Reading a minibinder's interface with FliJ

The target is the flagellar export protein FliJ from an unclassified Salinisphaera: MQQREQQLATLGRLAGERVRQAVTELGHSRGEAARQAGRLQELEQYLDEYRASAAAEGRAASPVLLANQRAFMARLQQAVEMQMQVVDAARARESEAHGCWQGQRQDARRVETLLNRAHDTARIRRLGLEQKMADDQAVQRFGQPALVGG

The starting binder is an 82-residue minibinder: MSKKERKKVMKRIEEILEEMGEKGGFEGAEEEKESVMEVLEEMSDEKVEKYLKLVEEFEKKGLVSAASFFRLELELFKIAEE

Predicted structure:
């Protein structure tokens, strides 16, 4: 009983360490996802700025300018699409880290429940032993048998 | 400005863009640089000098990412259309 309580306390400490480690990893993955989303937003803003400028159309634009603007648009659109994939991967990693943290938290709660039950069992047994010792002491003071024969 | 002075400005812009591409590791940097230089050749001396100042600001701030190149190109088109 006391050895089981010590084993459960050790498992509880280890489970707590895993929860803290999972929280740290979740924080790192959230930071990465936020950074990559910020890069995507910046590229999307540039794409929007260009499309608004192109709608206003430069009347004096040369063939060289127009060709380079078209090539720029194509390259920027490709960069946006590639960055969208990077963001999706980072968000998937964050979701995985979140699930891991939830699993570790659940495991820690299970160990805590088991430890609490082991404590309650040991406490009830101790109270019963204390009651028996008190009863035995009362018998010794007032009711010692003269012979025990058997 | 003189033809010689213009060539120096153009060369300075190209050198900064080359250095940005090397420092930032942007795979498309050479292609974006070539596009910038091609557009600059048609621009007035005043517009070329205006663009040099902008590129120099990016150099001083250490802005070398792919997003920085796209920003510089977007600003180039705005200047060209003024």

The site is mostly helical, running along the target's R39 to S53 and V64 to A79, with a loop between. The binder meets it with helices 2 and 4. All structures and outcomes here are model predictions, so experiments might show something different.

Each mutant is made from the baseline, the best design so far. Edits always name binder residues.

Problem: R71->K changes a helix 4 residue that packs on target Y46 and forms a salt bridge with target E49. Is predicted affinity enhanced over the baseline?

Solution: Yes, enhanced, and K71 is carried forward. Lysine keeps the positive charge and both interactions, so the contacts do not explain the gain.

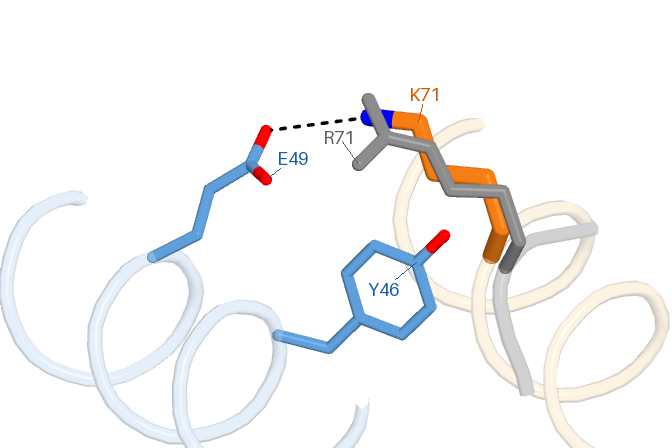
R71->K beside target Y46 and E49, with the old side chain gray, the new one orange and target residues blue. Only one of the repeated predictions is pictured each time, with dashes for its possible hydrogen bonds; the text goes by what most predictions agree on, which may be fewer bonds.

Problem: In E27->D + A67->P + F70->I + K71->R, E27 has no steady contact. A67 touches target E42, F70 lies against target L43, F72, R75, L76 and A79, and K71 pairs with target E49. Could the modelled hold tighten?

Solution: No, it is far looser, with no reliable placement on the target. Proline probably disrupts helix 4, and isoleucine may not fill the ring's space.

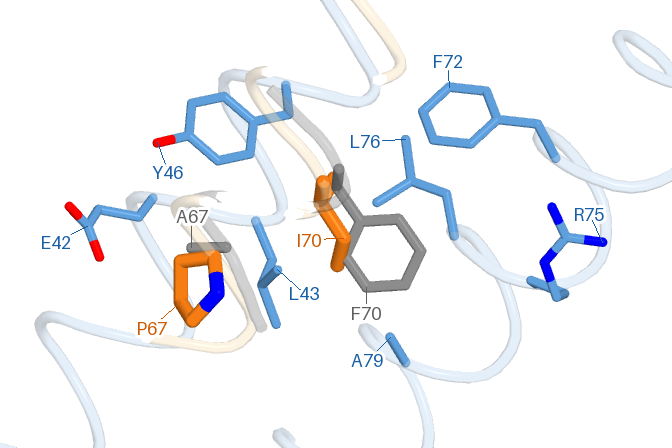
F70->I and A67->P with target E42, L43, F72 and L76.

Problem: A67->N + E81->A replaces the alanine against target E42 and a glutamate that hydrogen-bonds to target Q69 and R59 but sits near negative E57. How should its predicted binding rank?

Solution: Above the baseline, so both edits stay. N67 hydrogen-bonds to target E42 and the R39 backbone and packs on L43, while A81 rests on target E57. New bonds and relieved repulsion may both help.

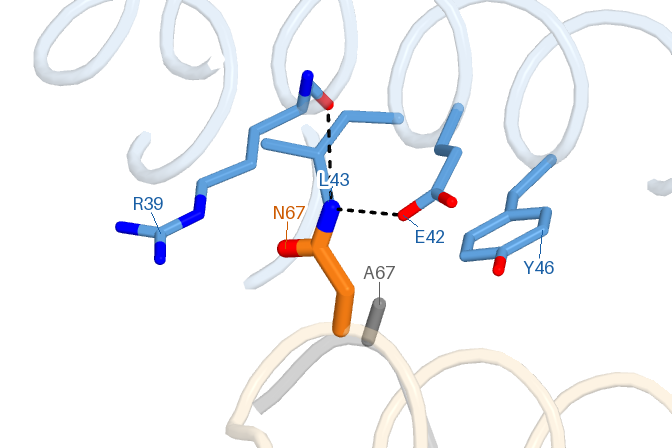
A67->N with target R39, E42, L43 and Y46.

Problem: M10->I + G25->E + N67->A + K71->R changes two non-contacting residues, the asparagine bonded to target R39 and E42, and the lysine paired with target E49. Is computed affinity enhanced?

Solution: No, greatly diminished. R71 keeps the salt bridge, but A67 only grazes the target, and binder F70 leaves target Y46 and R75. The lost hydrogen bonds probably contribute.

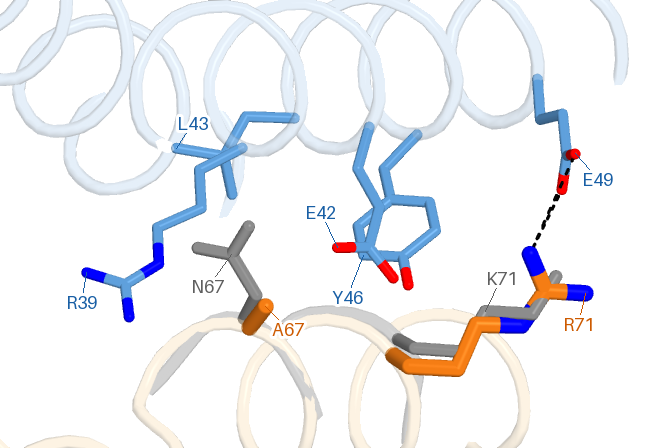
N67->A and K71->R with target R39, E42, Y46 and E49.

Problem: K4->E reverses a helix 1 charge with no steady target contact. Could it give a tighter predicted hold?

Solution: No, the hold stays similar, and K4 remains. Glutamate makes no contact either.

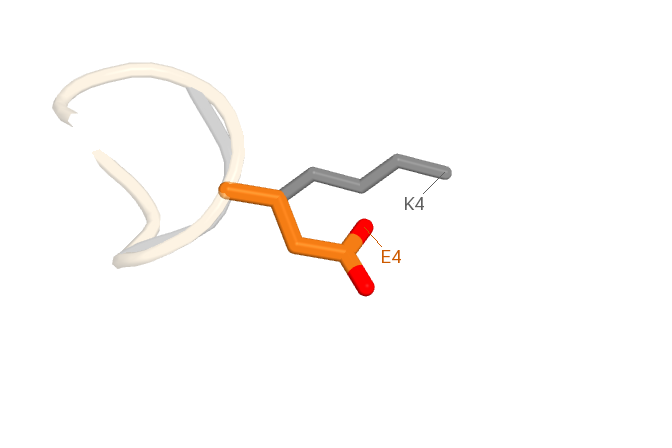
K4->E, with no target residue close enough to draw.

Problem: In A29->N + F70->Y + F77->Y + K78->R, A29 is off the interface. F70 sits among target L43, Y46, F72 and L76, F77 packs on target L65, N68, Q69 and F72, and K78 pairs with target E49. Where does modelled binding rank?

Solution: Below the baseline. R78 keeps the salt bridge and Y77 adds backbone hydrogen bonds to target N68 and Q69, but Y70 loses target Y46 and F72. A hydroxyl may suit that largely nonpolar patch poorly.

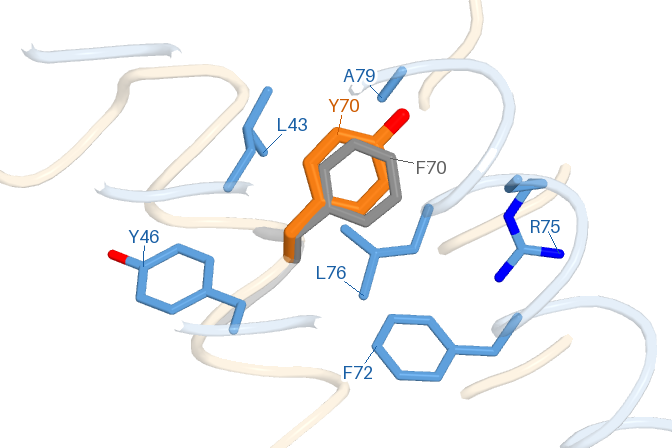
F70->Y with target L43, Y46, F72 and L76.

Problem: E34->K swaps charge at a helix 2 position without a steady partner. Does the mutant show enhanced predicted affinity?

Solution: No, comparable, so E34 stays. Lysine finds no partner either.

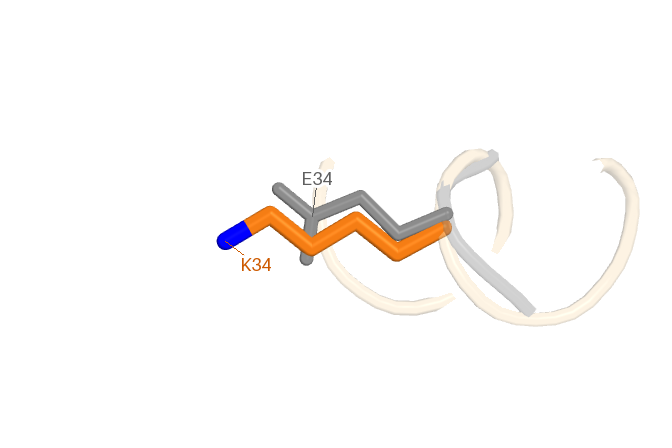
E34->K, with no target residue near enough to show.

Problem: S35->T + E38->W + F70->M + A81->F alters the serine and glutamate bonded to target N68, the ring beside target L43, and the alanine on target E57. Is a tighter hold expected?

Solution: No, a much looser one. T35 and W38 pack on the target without bonding to N68, and M70 misses target L43, R75 and A79. F81 gains packing, apparently too little to compensate.

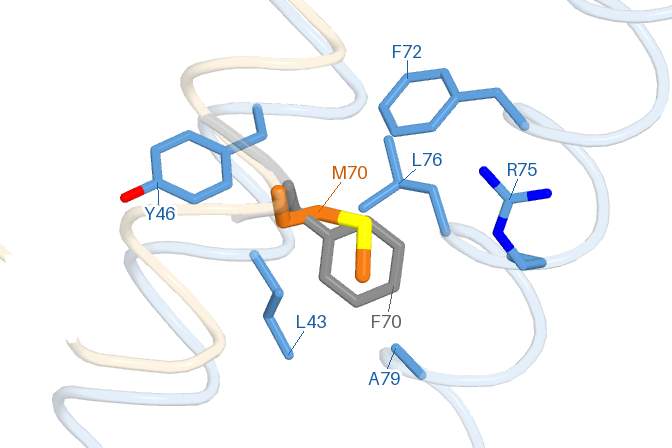
F70->M with target L43, Y46, F72, R75, L76 and A79.

Problem: In E42->F + F70->N + F77->Y + K78->A, binder E42 hydrogen-bonds to target S62, both rings pack on target F72, and K78 pairs with target E49. How should predicted binding rank?

Solution: Far below the baseline, with no trustworthy binding arrangement. Giving up a large nonpolar side chain and both charged partners is probably too much together.

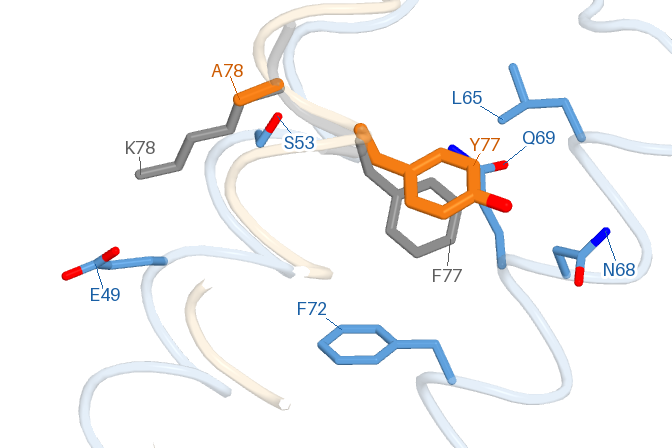
F77->Y and K78->A laid onto the baseline's pose, with target E49, L65, Q69 and F72.

Problem: K3->E + K50->R edits non-contacting lysines in helices 1 and 3. Is modelled affinity enhanced?

Solution: No, comparable, and the baseline stands. Neither replacement engages the target.

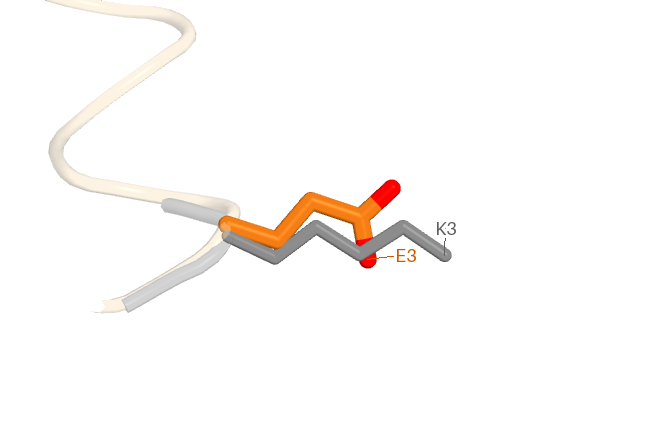
K3->E, with no target residue within drawing range.

Problem: E38->Q removes the charge from a helix 2 residue hydrogen-bonded to target N68. Could the computed hold tighten?

Solution: No, it stays similar, and E38 remains. Glutamine keeps the bond, suggesting that the charge is dispensable.

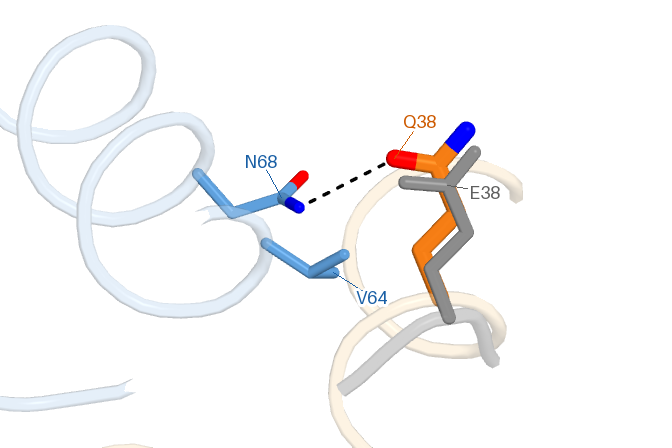
E38->Q with target V64 and N68.

Problem: K7->E + L17->I + F26->Y + L76->F changes residues in helix 1, a loop and helix 4, none steadily touching the target. Where does predicted binding rank?

Solution: Above the baseline, and all four are carried forward. None makes contact, but binder E31 takes over the salt bridge to target R75 from E32, and binder E38 packs on target V64. The helices may settle differently, though no single edit can be credited.

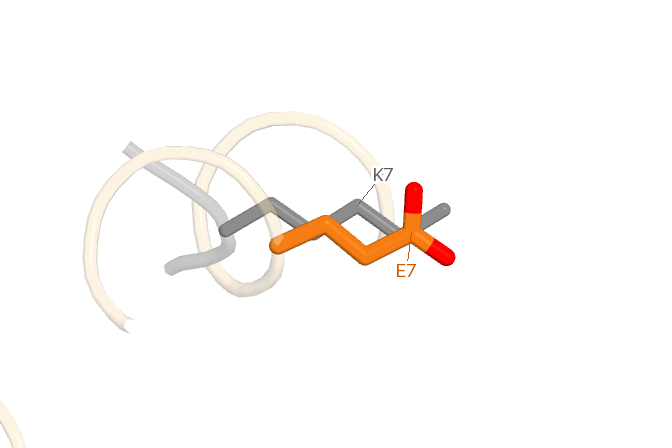
K7->E, with no target residue close enough to appear.

Problem: In E31->L + E32->Y + E38->K + E73->M, E31 and E73 form salt bridges with target R75, E32 brushes it, and E38 bonds to target N68. Is predicted affinity enhanced?

Solution: No, diminished. L31 and M73 still pack, but the salt bridges vanish, as do the bond at position 38 and binder S35's side-chain bond to target N68. Nonpolar contact seems a poor substitute here.

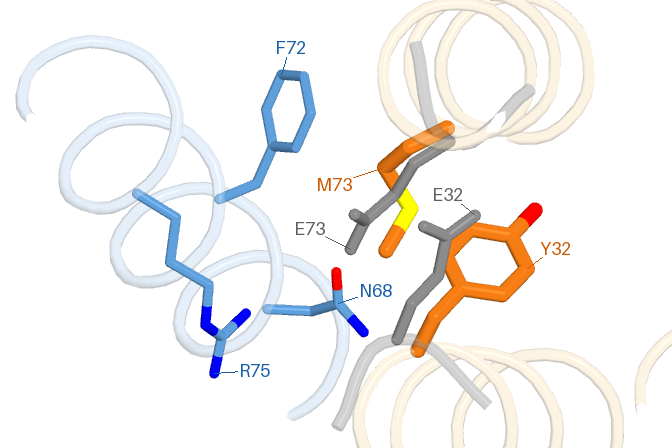
E73->M and E32->Y with target N68, F72 and R75.

Problem: K71->R alone changes the lysine on target Y46 and E49. Could the modelled hold become tighter?

Solution: No, it stays similar, so K71 remains. Arginine makes the same contacts, and lysine's earlier advantage apparently depends on context.

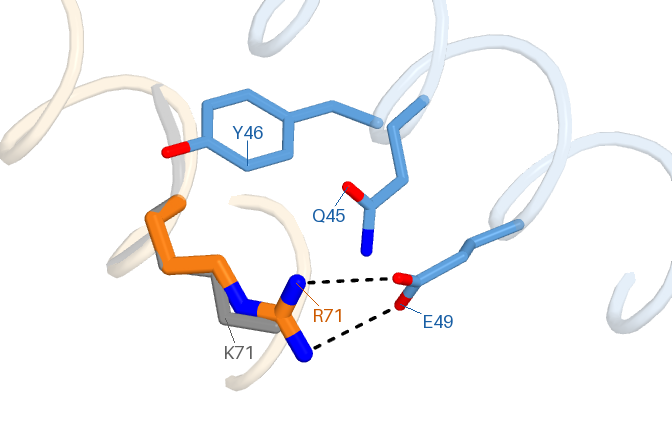
K71->R with target Q45, Y46 and E49.

Problem: In E75->R + F77->L + A80->V + A81->Y, E75 lies near like-charged target E49, F77 packs on target L65, N68, Q69 and F72, A80 grazes target L65, and A81's backbone bonds to target R59. How should computed binding rank?

Solution: Far below the baseline. The repulsion goes, and V80 and Y81 pack on target L65, but L77 reaches only target Y50 and Q69. Binder E38 also loses its contacts. Losing the ring and enlarging the alanines may unseat the binder.

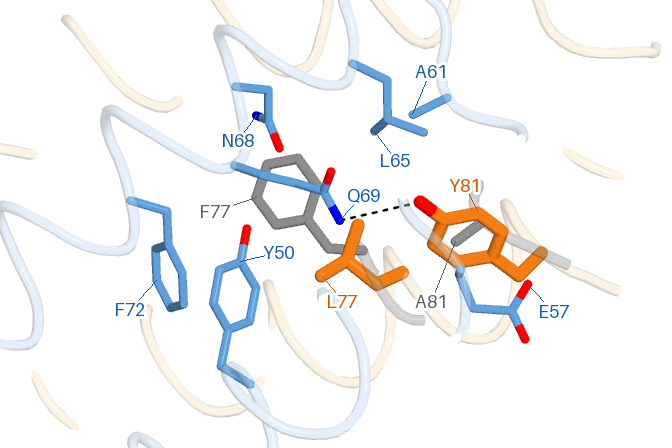
F77->L and A81->Y with target Y50, E57, L65, Q69 and F72.

Problem: N67->A alone replaces the asparagine that bonds to target R39 and E42 and packs on L43. Is predicted affinity enhanced?

Solution: No, diminished. Alanine merely packs on target E42, and binder F70 loses target Y46. This isolates asparagine's value, which likely comes from its amide's hydrogen bonds.

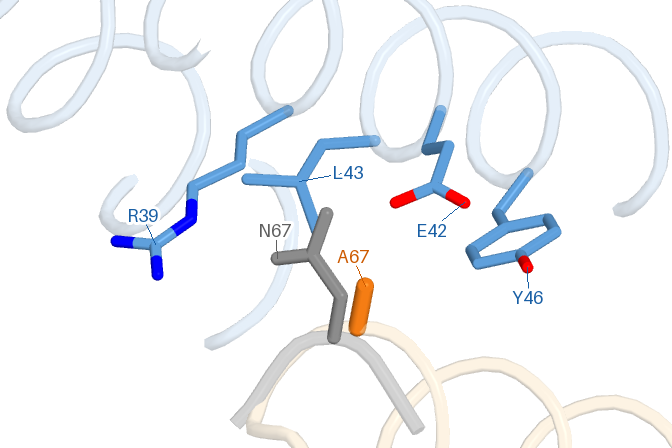
N67->A with target R39, E42, L43 and Y46.

Problem: In S35->A + V39->A + F70->Y + E73->Q, S35 bonds to target N68, V39 packs on target L65 and N68, F70 fills the patch around target L76, and E73 pairs with target R75. Is a tighter hold expected?

Solution: No, a far looser one, and the binder cannot be placed with confidence. Both contacting helices are probably weakened at once.

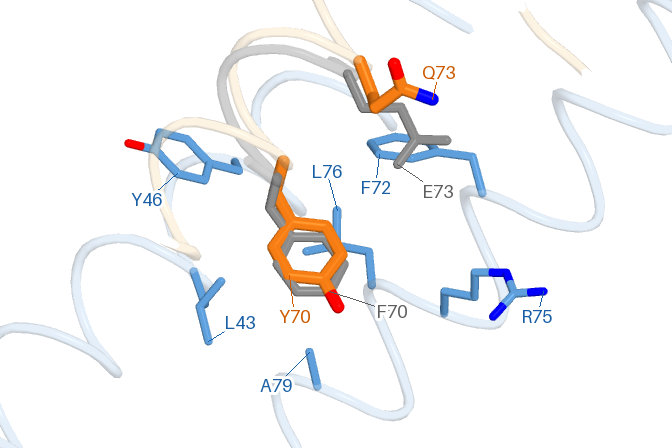
F70->Y and E73->Q with target L43, F72, R75 and L76.

Problem: F70->Y + E73->H changes the ring against target L43, Y46, R75, L76 and A79 and the glutamate touching target F72 and R75. Where does predicted binding rank?

Solution: Far below the baseline. Y70 trades target Y46 and R75 for F72, and H73 loses the salt bridge, although binder E32 gains one. Either edit could be responsible.

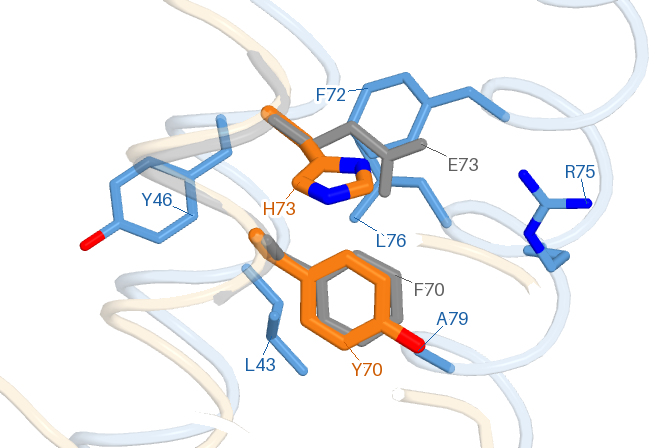
F70->Y and E73->H with target L43, Y46, F72 and R75.

The best design carries K7->E + L17->I + F26->Y + A67->N + R71->K + L76->F + E81->A. It is predicted to bind far better than the start, with a confidently modelled interface: MSKKEREKVMKRIEEIIEEMGEKGGYEGAEEEKESVMEVLEEMSDEKVEKYLKLVEEFEKKGLVSANSFFKLELEFFKIAAE

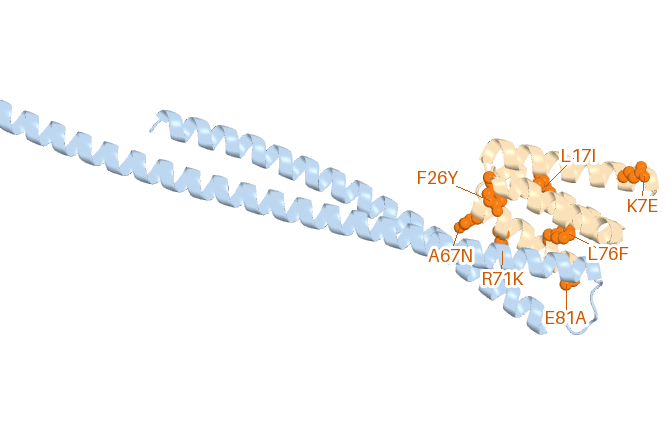
The final complex, with the target pale blue, the binder pale orange and side chains that differ from the start as orange spheres.

The predictions favor a binder whose helix 4 lays F70, L74 and F77 along the target's largely nonpolar strip of L43, Y46, Y50, L65, F72 and L76. Asparagine at 67, bonding to target R39 and E42, has the clearest individual support. Around this core, the designs that fare best offer glutamates at 31 and 73 to target R75, and positive side chains at 71 and 78 to target E49. On helix 2, S35 and glutamate or glutamine at 38 bond to target N68, V39 packs on target L65, and E42 bonds to target S62.

The predictions argue against alanine at 67. They also disfavor replacing F70, F77 or E73, stripping the hydrogen bonds to target N68, and placing bulky rings at 81, although those changes come only in combinations, leaving their separate costs uncertain.